# Reading a nanobody's interface with an AraC/XylS-type protein

The starting design is a 122-residue nanobody set against a mostly helical surface of an HTH araC/xylS-type domain-containing protein from Cecembia lonarensis.

Target: MVSPIVMDYLDFNQRRIAHIHRLLFLEKKYLDPDFDLASLSAELGVKVEQLEGLIFSIYRKSFVGLIRQLRVEALFNAIPLQQPIADKETFAKQFGFESFEEMEENYYIEMNQAFPKF

Starting nanobody: QVQLVESGGGSVQPGESLRLSCQASGRTSGIVAMAWYRQAPGKQRELVARIVDPGFTQYGDSAWGRFTISRDNTRNTVYLQMTSLNVEDTAVYYCNGELLGPYDITKTDDYWGRGTQVTVSS

Predicted structure:
């Protein structure tokens, strides 16, 4: 039999997970280059160390690895619709990267292939 | 307390497809991830596919490119669509649910179904 205090703790943690889910998959906050672990910690009211542990428990990735994967996935899904890239730096920032070079590096890490030339 | 019930297993020939289903019931609100594992005779249980939400999935090496995991949150059901099956895919397939531990949010507790047999033979 689970005590009322344990039930409240489980419900509280579930709300934290739902909040993370909303920020990442509904609001897609990873597309903002300024999105980082500290800002997420502040938004959720959870210490950085605890948050990183929670993220690893849920996604089996570090925060940095999770964000890289999500950004590259968004980039990859955009490629079939791609026109020639007129402004590389603006294009990279659409997907949360600070620069086109960073975008290319992260793409290579995730895809094990160079970013296609356009 | 979570119960996981698998269905959709059976016997097929190489090259055919199967769709496995797993329905979760009980205290499902604490589930943070669902997964399919499999265990072939004489081998260790291995991850086939894991899903956190419709947009975040992870696949084991043996499933890459052939299997797709999906989740219907309104029915608390997770699916494994298997295509291009071969004899090496013969195994018992287990549904797994991961719940946050009640005392440490950085750890999860695993719940397992009884498994469903998939047999691929010519």

Numbering is sequential along each chain, not an antibody scheme. In the nanobody's CDR2, V52, D53 and F56 cover a patch including target H21, F25 and Y59. In CDR3, L100 and I105 lie against target N13 and L54, while E98 forms a salt bridge with target R60. None of these binders was made or tested; structures and outcomes alike are computed.

## 1. Positions 56 and 101

Do F to Y at position 56 and G to N at position 101 raise, lower or preserve binding? They raise predicted binding, and this mutant becomes the template, the design that further changes build on.

Y56 keeps a ring against target F25 and Y59, and its hydroxyl adds a hydrogen bond to target Q69, though contact with target K61 goes. N101 only grazes the target. The new bond may help, but neither change is tested alone.

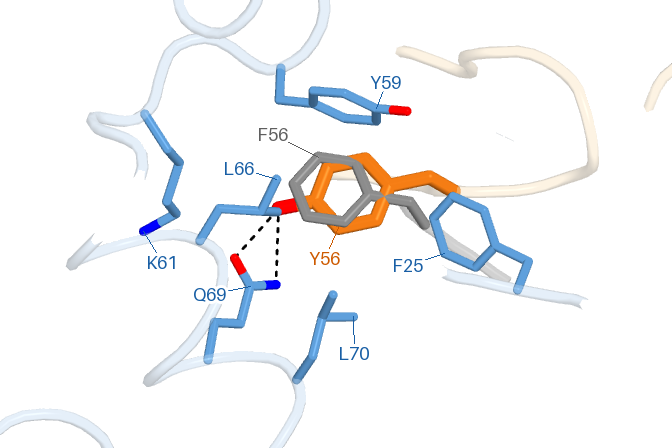
F to Y at position 56 near target F25, Y59 and Q69, with the old side chain gray, the new one orange and target residues blue. The close-ups each come from a single predicted structure, whose polar contacts are dashed; the text follows the consensus of the predictions, so the two can differ.

## 2. Positions 30 and 106

What do G to E at position 30 and T to E at position 106 do to the interaction? Nothing notable is predicted, and the template stays.

E30 gains contact with target L10, while E106 stays against target G53 but loses a backbone hydrogen bond to target S57. Gain and loss may cancel.

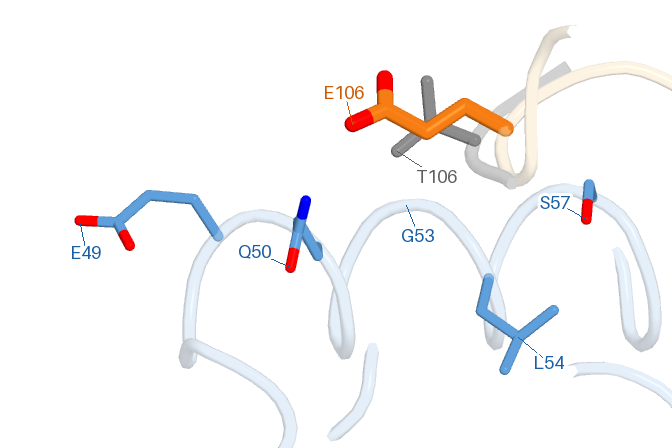
T to E at position 106, with target Q50, G53 and S57.

## 3. Positions 53, 56 and 105

Would you expect D to L at position 53, Y to F at position 56 and I to F at position 105 to loosen the nanobody's hold? No, the modelled hold tightens, making this the template.

L53 trades a backbone hydrogen bond to target H21 for packing against target H21 and F25. The larger F105 leaves target Y9 and reaches target R16 and V46. Better nonpolar coverage plausibly outweighs position 56's lost bond to target Q69.

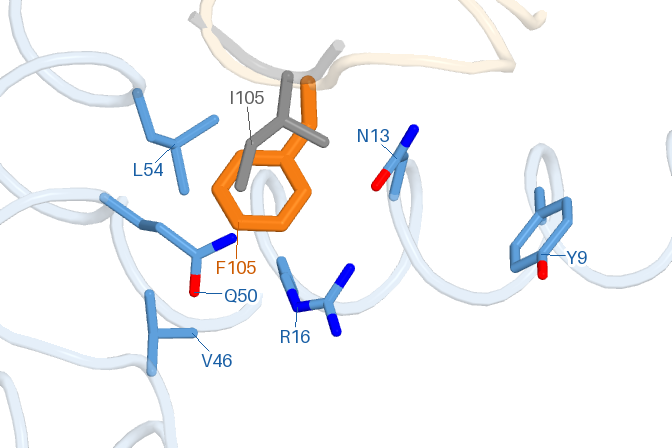
I to F at position 105, with target Y9, R16, V46 and L54.

## 4. Positions 53 and 56

Which binds more strongly, the template or a mutant with L to F at position 53 and F to I at position 56? The template, by a wide predicted margin.

The mutant cannot be placed reliably, so its contacts are unknown. L53 and F56 both rest on target F25 in the template, and their shapes are probably not interchangeable.

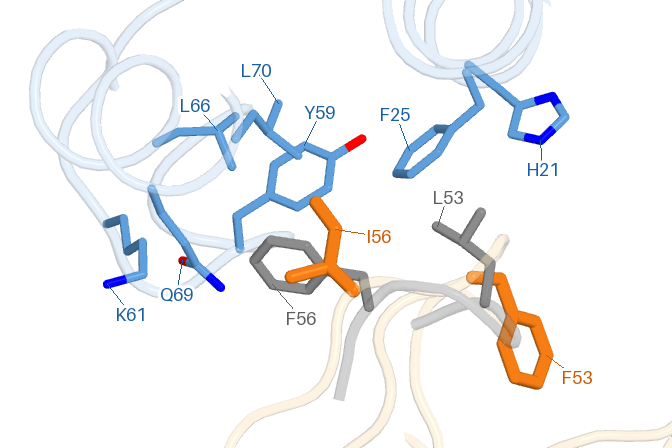
L to F at position 53 and F to I at position 56, with target H21, F25 and Y59.

## 5. Positions 29 and 53

Is binding raised, lowered or preserved by S to R at position 29 and L to I at position 53? It is predicted to fall.

R29 gains a salt bridge to target D11, but I53 loses leucine's steady contact with target H21 and F25. Isoleucine branches closer to the backbone, which may fit these rings poorly.

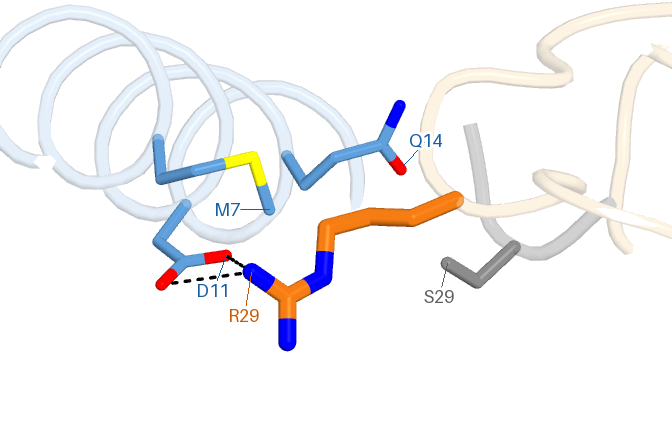
S to R at position 29, with target M7, D11 and Q14.

## 6. Positions 53, 55 and 108

How do L to N at position 53, G to P at position 55 and T to N at position 108 affect the interaction? They loosen it in the model.

Polar N53 leaves target F25 and only brushes target H21, P55 makes no lasting contact, and N108 exchanges a hydrogen bond to target R60 for one to the backbone of target S57. Lost leucine packing is again a plausible cause.

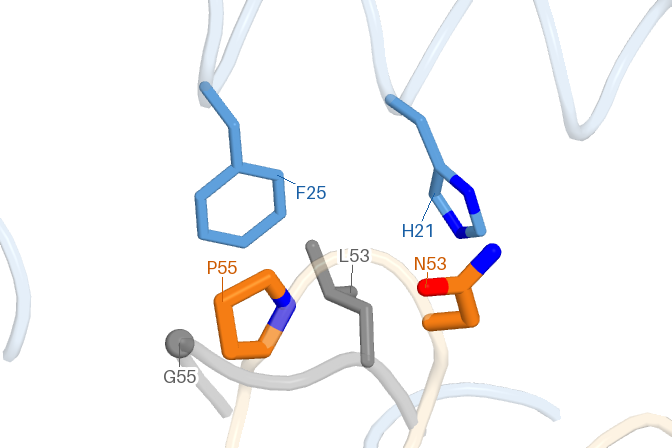
L to N at position 53 and G to P at position 55, with target H21 and F25.

## 7. Positions 32, 102 and 107

Should V to T at position 32, P to D at position 102 and K to E at position 107 loosen the hold? No, it is predicted to tighten, and all three enter the template.

Position 32 shifts from target I58 to target I17, and E107 gains a backbone hydrogen bond to target S57. D102 gives up proline's packing on target V6 and L10. Since the new bond uses backbone, the benefit may lie in how CDR3 settles.

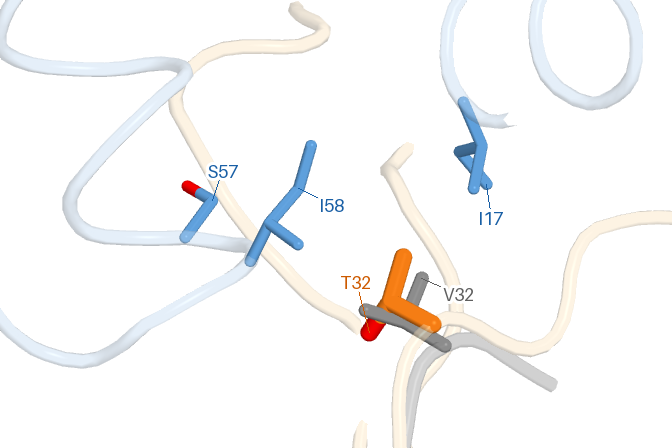
V to T at position 32, with target I17, S57 and I58.

## 8. Positions 50, 56 and 106

How does a mutant with R to Y at position 50, F to G at position 56 and T to S at position 106 rank against the template? The template is predicted to bind far more strongly.

No dependable arrangement emerges. Glycine removes the ring that touched target F25 and Y59, and tyrosine replaces the arginine bonded to the backbone of target I58. Either loss could matter.

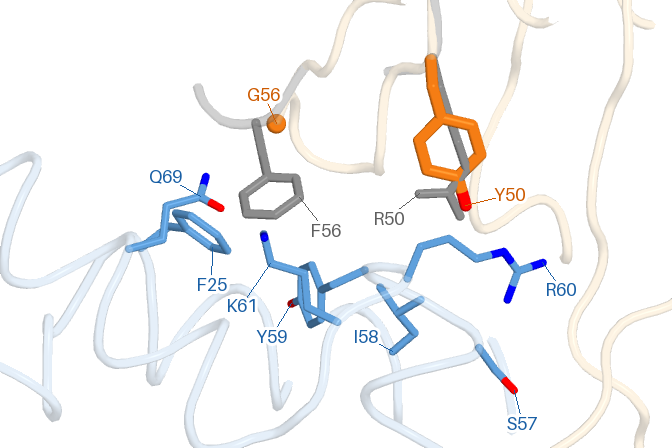
F to G at position 56 and R to Y at position 50, overlaid on the template's pose near target F25, I58 and R60.

## 9. Positions 56, 105 and 107

Do F to Y at position 56, F to Y at position 105 and E to D at position 107 raise, lower or preserve binding? They lower predicted binding sharply.

Y56 bonds to target Q69, as in mutant 1. Y105 hydrogen-bonds to target N13 and R16 but leaves target V46 and Q50. D107 loses the backbone bond to target S57, and nanobody T108 its bond to target R60. The added hydrogen bonds apparently cannot repay these losses.

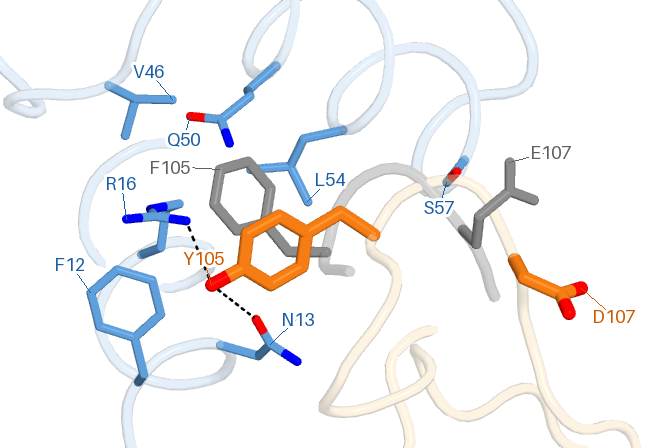
F to Y at position 105 and E to D at position 107, with target N13, R16 and S57.

## 10. Positions 50, 56 and 102

What happens to the interaction with R to L at position 50, F to M at position 56 and D to H at position 102? It is expected to loosen greatly.

The mutant's placement is too uncertain to read contacts. Leucine's side chain cannot replace arginine's hydrogen bond to target I58, and flexible methionine may be a poor substitute for a flat ring.

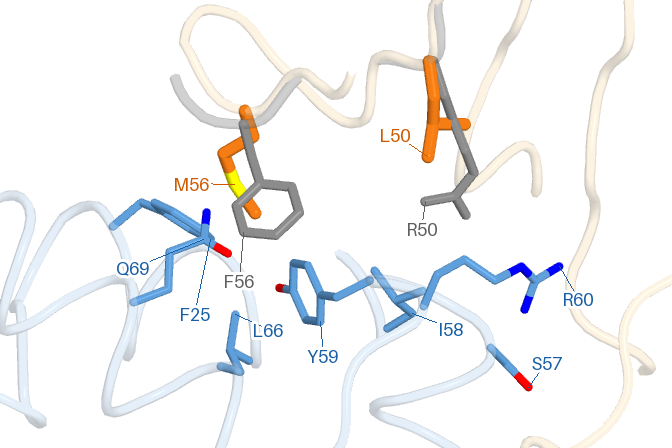
F to M at position 56 and R to L at position 50, overlaid on the template's pose near target F25, I58 and Y59.

## 11. Positions 58 and 105

Would you expect Q to I at position 58 and F to P at position 105 to loosen the hold? Yes, the computed hold loosens.

The nanobody sits differently. I58 trades glutamine's bond to the backbone of target Y59 for packing on target F25, Y59, L66 and L70. P105 abandons the site around target V46 for target A78. The original residues may help set the orientation.

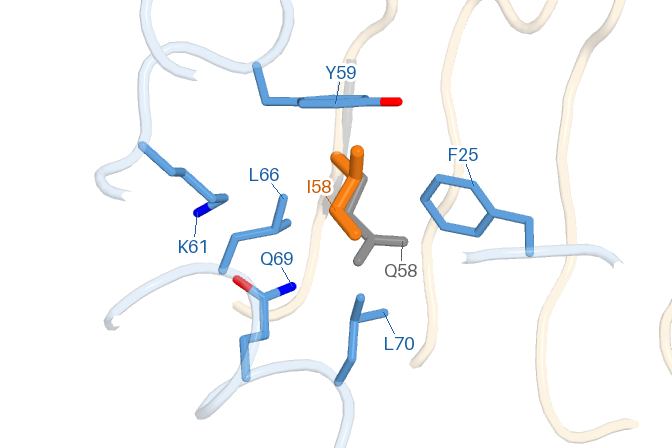
Q to I at position 58 near target F25, Y59 and L70, with the template overlaid on the new pose.

## 12. Positions 106 and 107

Which binds more strongly, the template or a mutant with T to A at position 106 and E to D at position 107? Predictions favor the template by far.

A106 keeps its backbone bond to target S57 but leaves target Q50. As in mutant 9, D107 loses its bond to target S57 and nanobody T108 its bond to target R60. The repetition suggests that the shorter aspartate unsettles this stretch despite its unchanged charge.

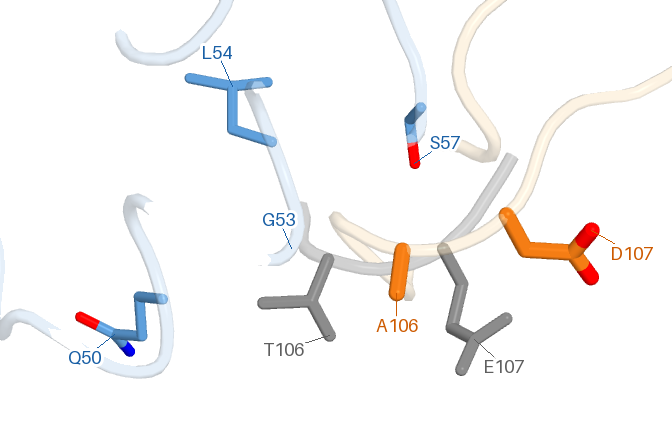
T to A at position 106 and E to D at position 107, with target Q50, G53 and S57.

## 13. Positions 52, 56 and 106

Is binding raised, lowered or preserved by V to M at position 52, F to W at position 56 and T to I at position 106? Predicted binding drops steeply.

W56 and I106 retain their predecessors' partners, but M52 moves from target I58 and Y59 to target R60, and nanobody R50 loses its bond to target I58. Extra bulk may displace CDR2.

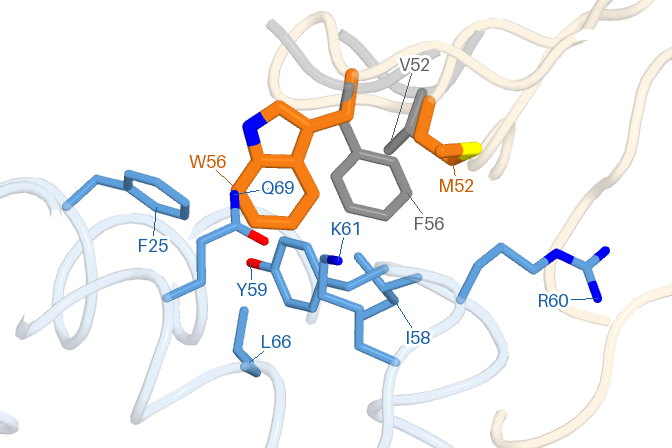
F to W at position 56 and V to M at position 52 near target F25, Y59 and R60, with the template overlaid on the new pose.

## 14. Positions 32, 98 and 101

What do T to V at position 32, E to Q at position 98 and N to G at position 101 do to the interaction? They loosen it greatly in the model.

V32 still meets target I17. Neutral Q98 reduces the salt bridge with target R60 to a hydrogen bond, and G101 loses a backbone bond to target N13. The missing charge is a likely contributor, though it is not isolated.

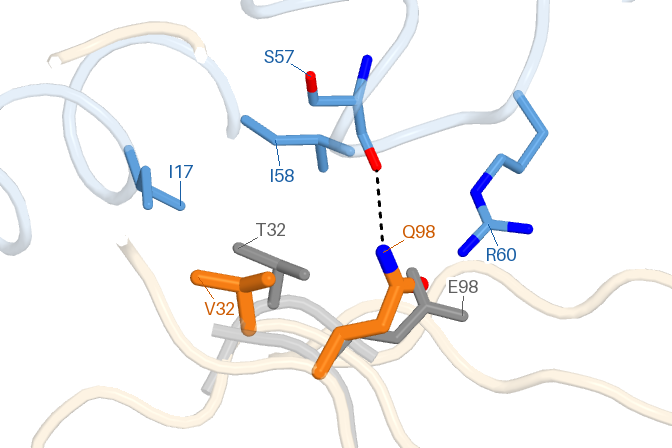
E to Q at position 98 and T to V at position 32, with target I17, S57 and R60.

## 15. Positions 53 and 100

Should L to M at position 53 and L to I at position 100 loosen the hold? Yes, a large loss is predicted.

M53 still covers target H21 and F25. I100 keeps target I17 but leaves target L54, and the backbone bonds from positions 100 and 101 to target N13 vanish. This points tentatively to isoleucine's branching.

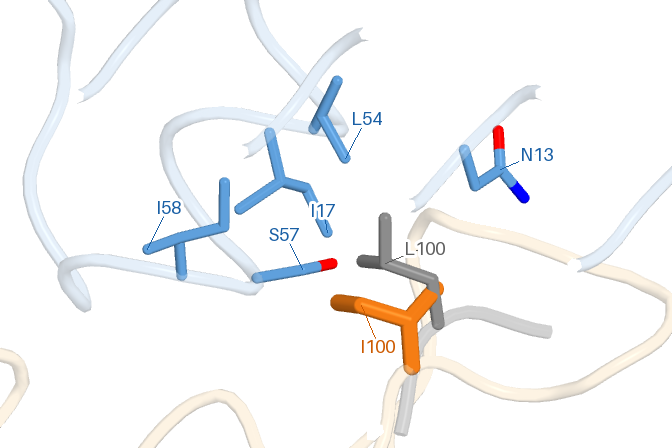
L to I at position 100, with target N13, I17 and L54.

## 16. Positions 30, 52 and 56

How does a mutant with G to S at position 30, V to T at position 52 and F to V at position 56 rank against the template? The template's predicted binding is much stronger.

No trustworthy placement is found. Threonine adds polarity where valine met target I58 and Y59, and position 56 loses its ring, both probably unwelcome on this nonpolar patch.

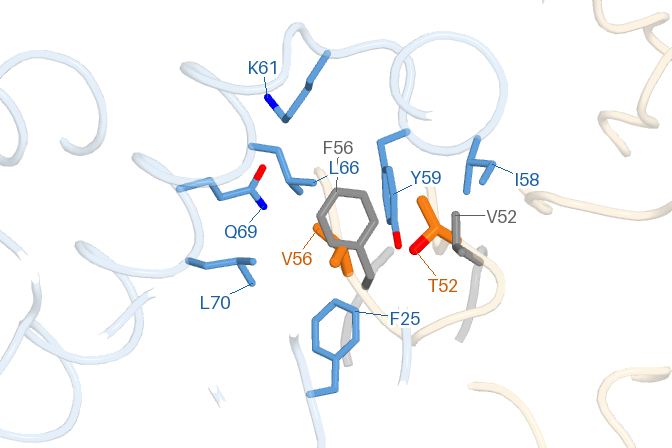
F to V at position 56 and V to T at position 52, with target F25, I58 and Y59.

## What this target wants

Mutant 7 is the best design, with far better predicted binding than the start and a confidently modelled interface. It carries forward T32, L53, N101, D102, F105 and E107.

Final nanobody: QVQLVESGGGSVQPGESLRLSCQASGRTSGITAMAWYRQAPGKQRELVARIVLPGFTQYGDSAWGRFTISRDNTRNTVYLQMTSLNVEDTAVYYCNGELLNDYDFTETDDYWGRGTQVTVSS

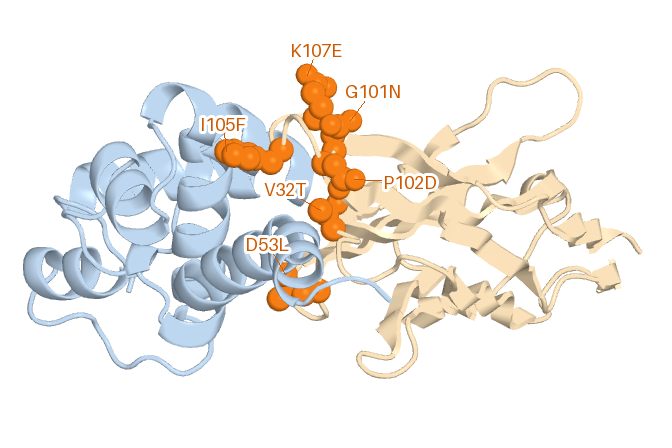
The final complex, with the target pale blue, the nanobody pale orange and side chains that differ from the start as orange spheres.

Every mutant combines changes, so preferences at single positions are inferences. In CDR2, the predictions favor compact nonpolar V52, leucine at 53 and phenylalanine or tyrosine at 56, covering target H21, F25, I58 and Y59. Nanobody R50 and Q58 supply hydrogen bonds to the target's backbone.

In CDR3, they favor a negative charge at 98 facing target R60, leucine at 100 and phenylalanine at 105 against target L54, and nanobody T106, E107 and T108 bonding to target S57 and R60.

They disfavor nonaromatic residues at 56, isoleucine at 53 or 100, aspartate at 107, added bulk at 52 and 56 together, and polar contacts gained at the expense of established packing.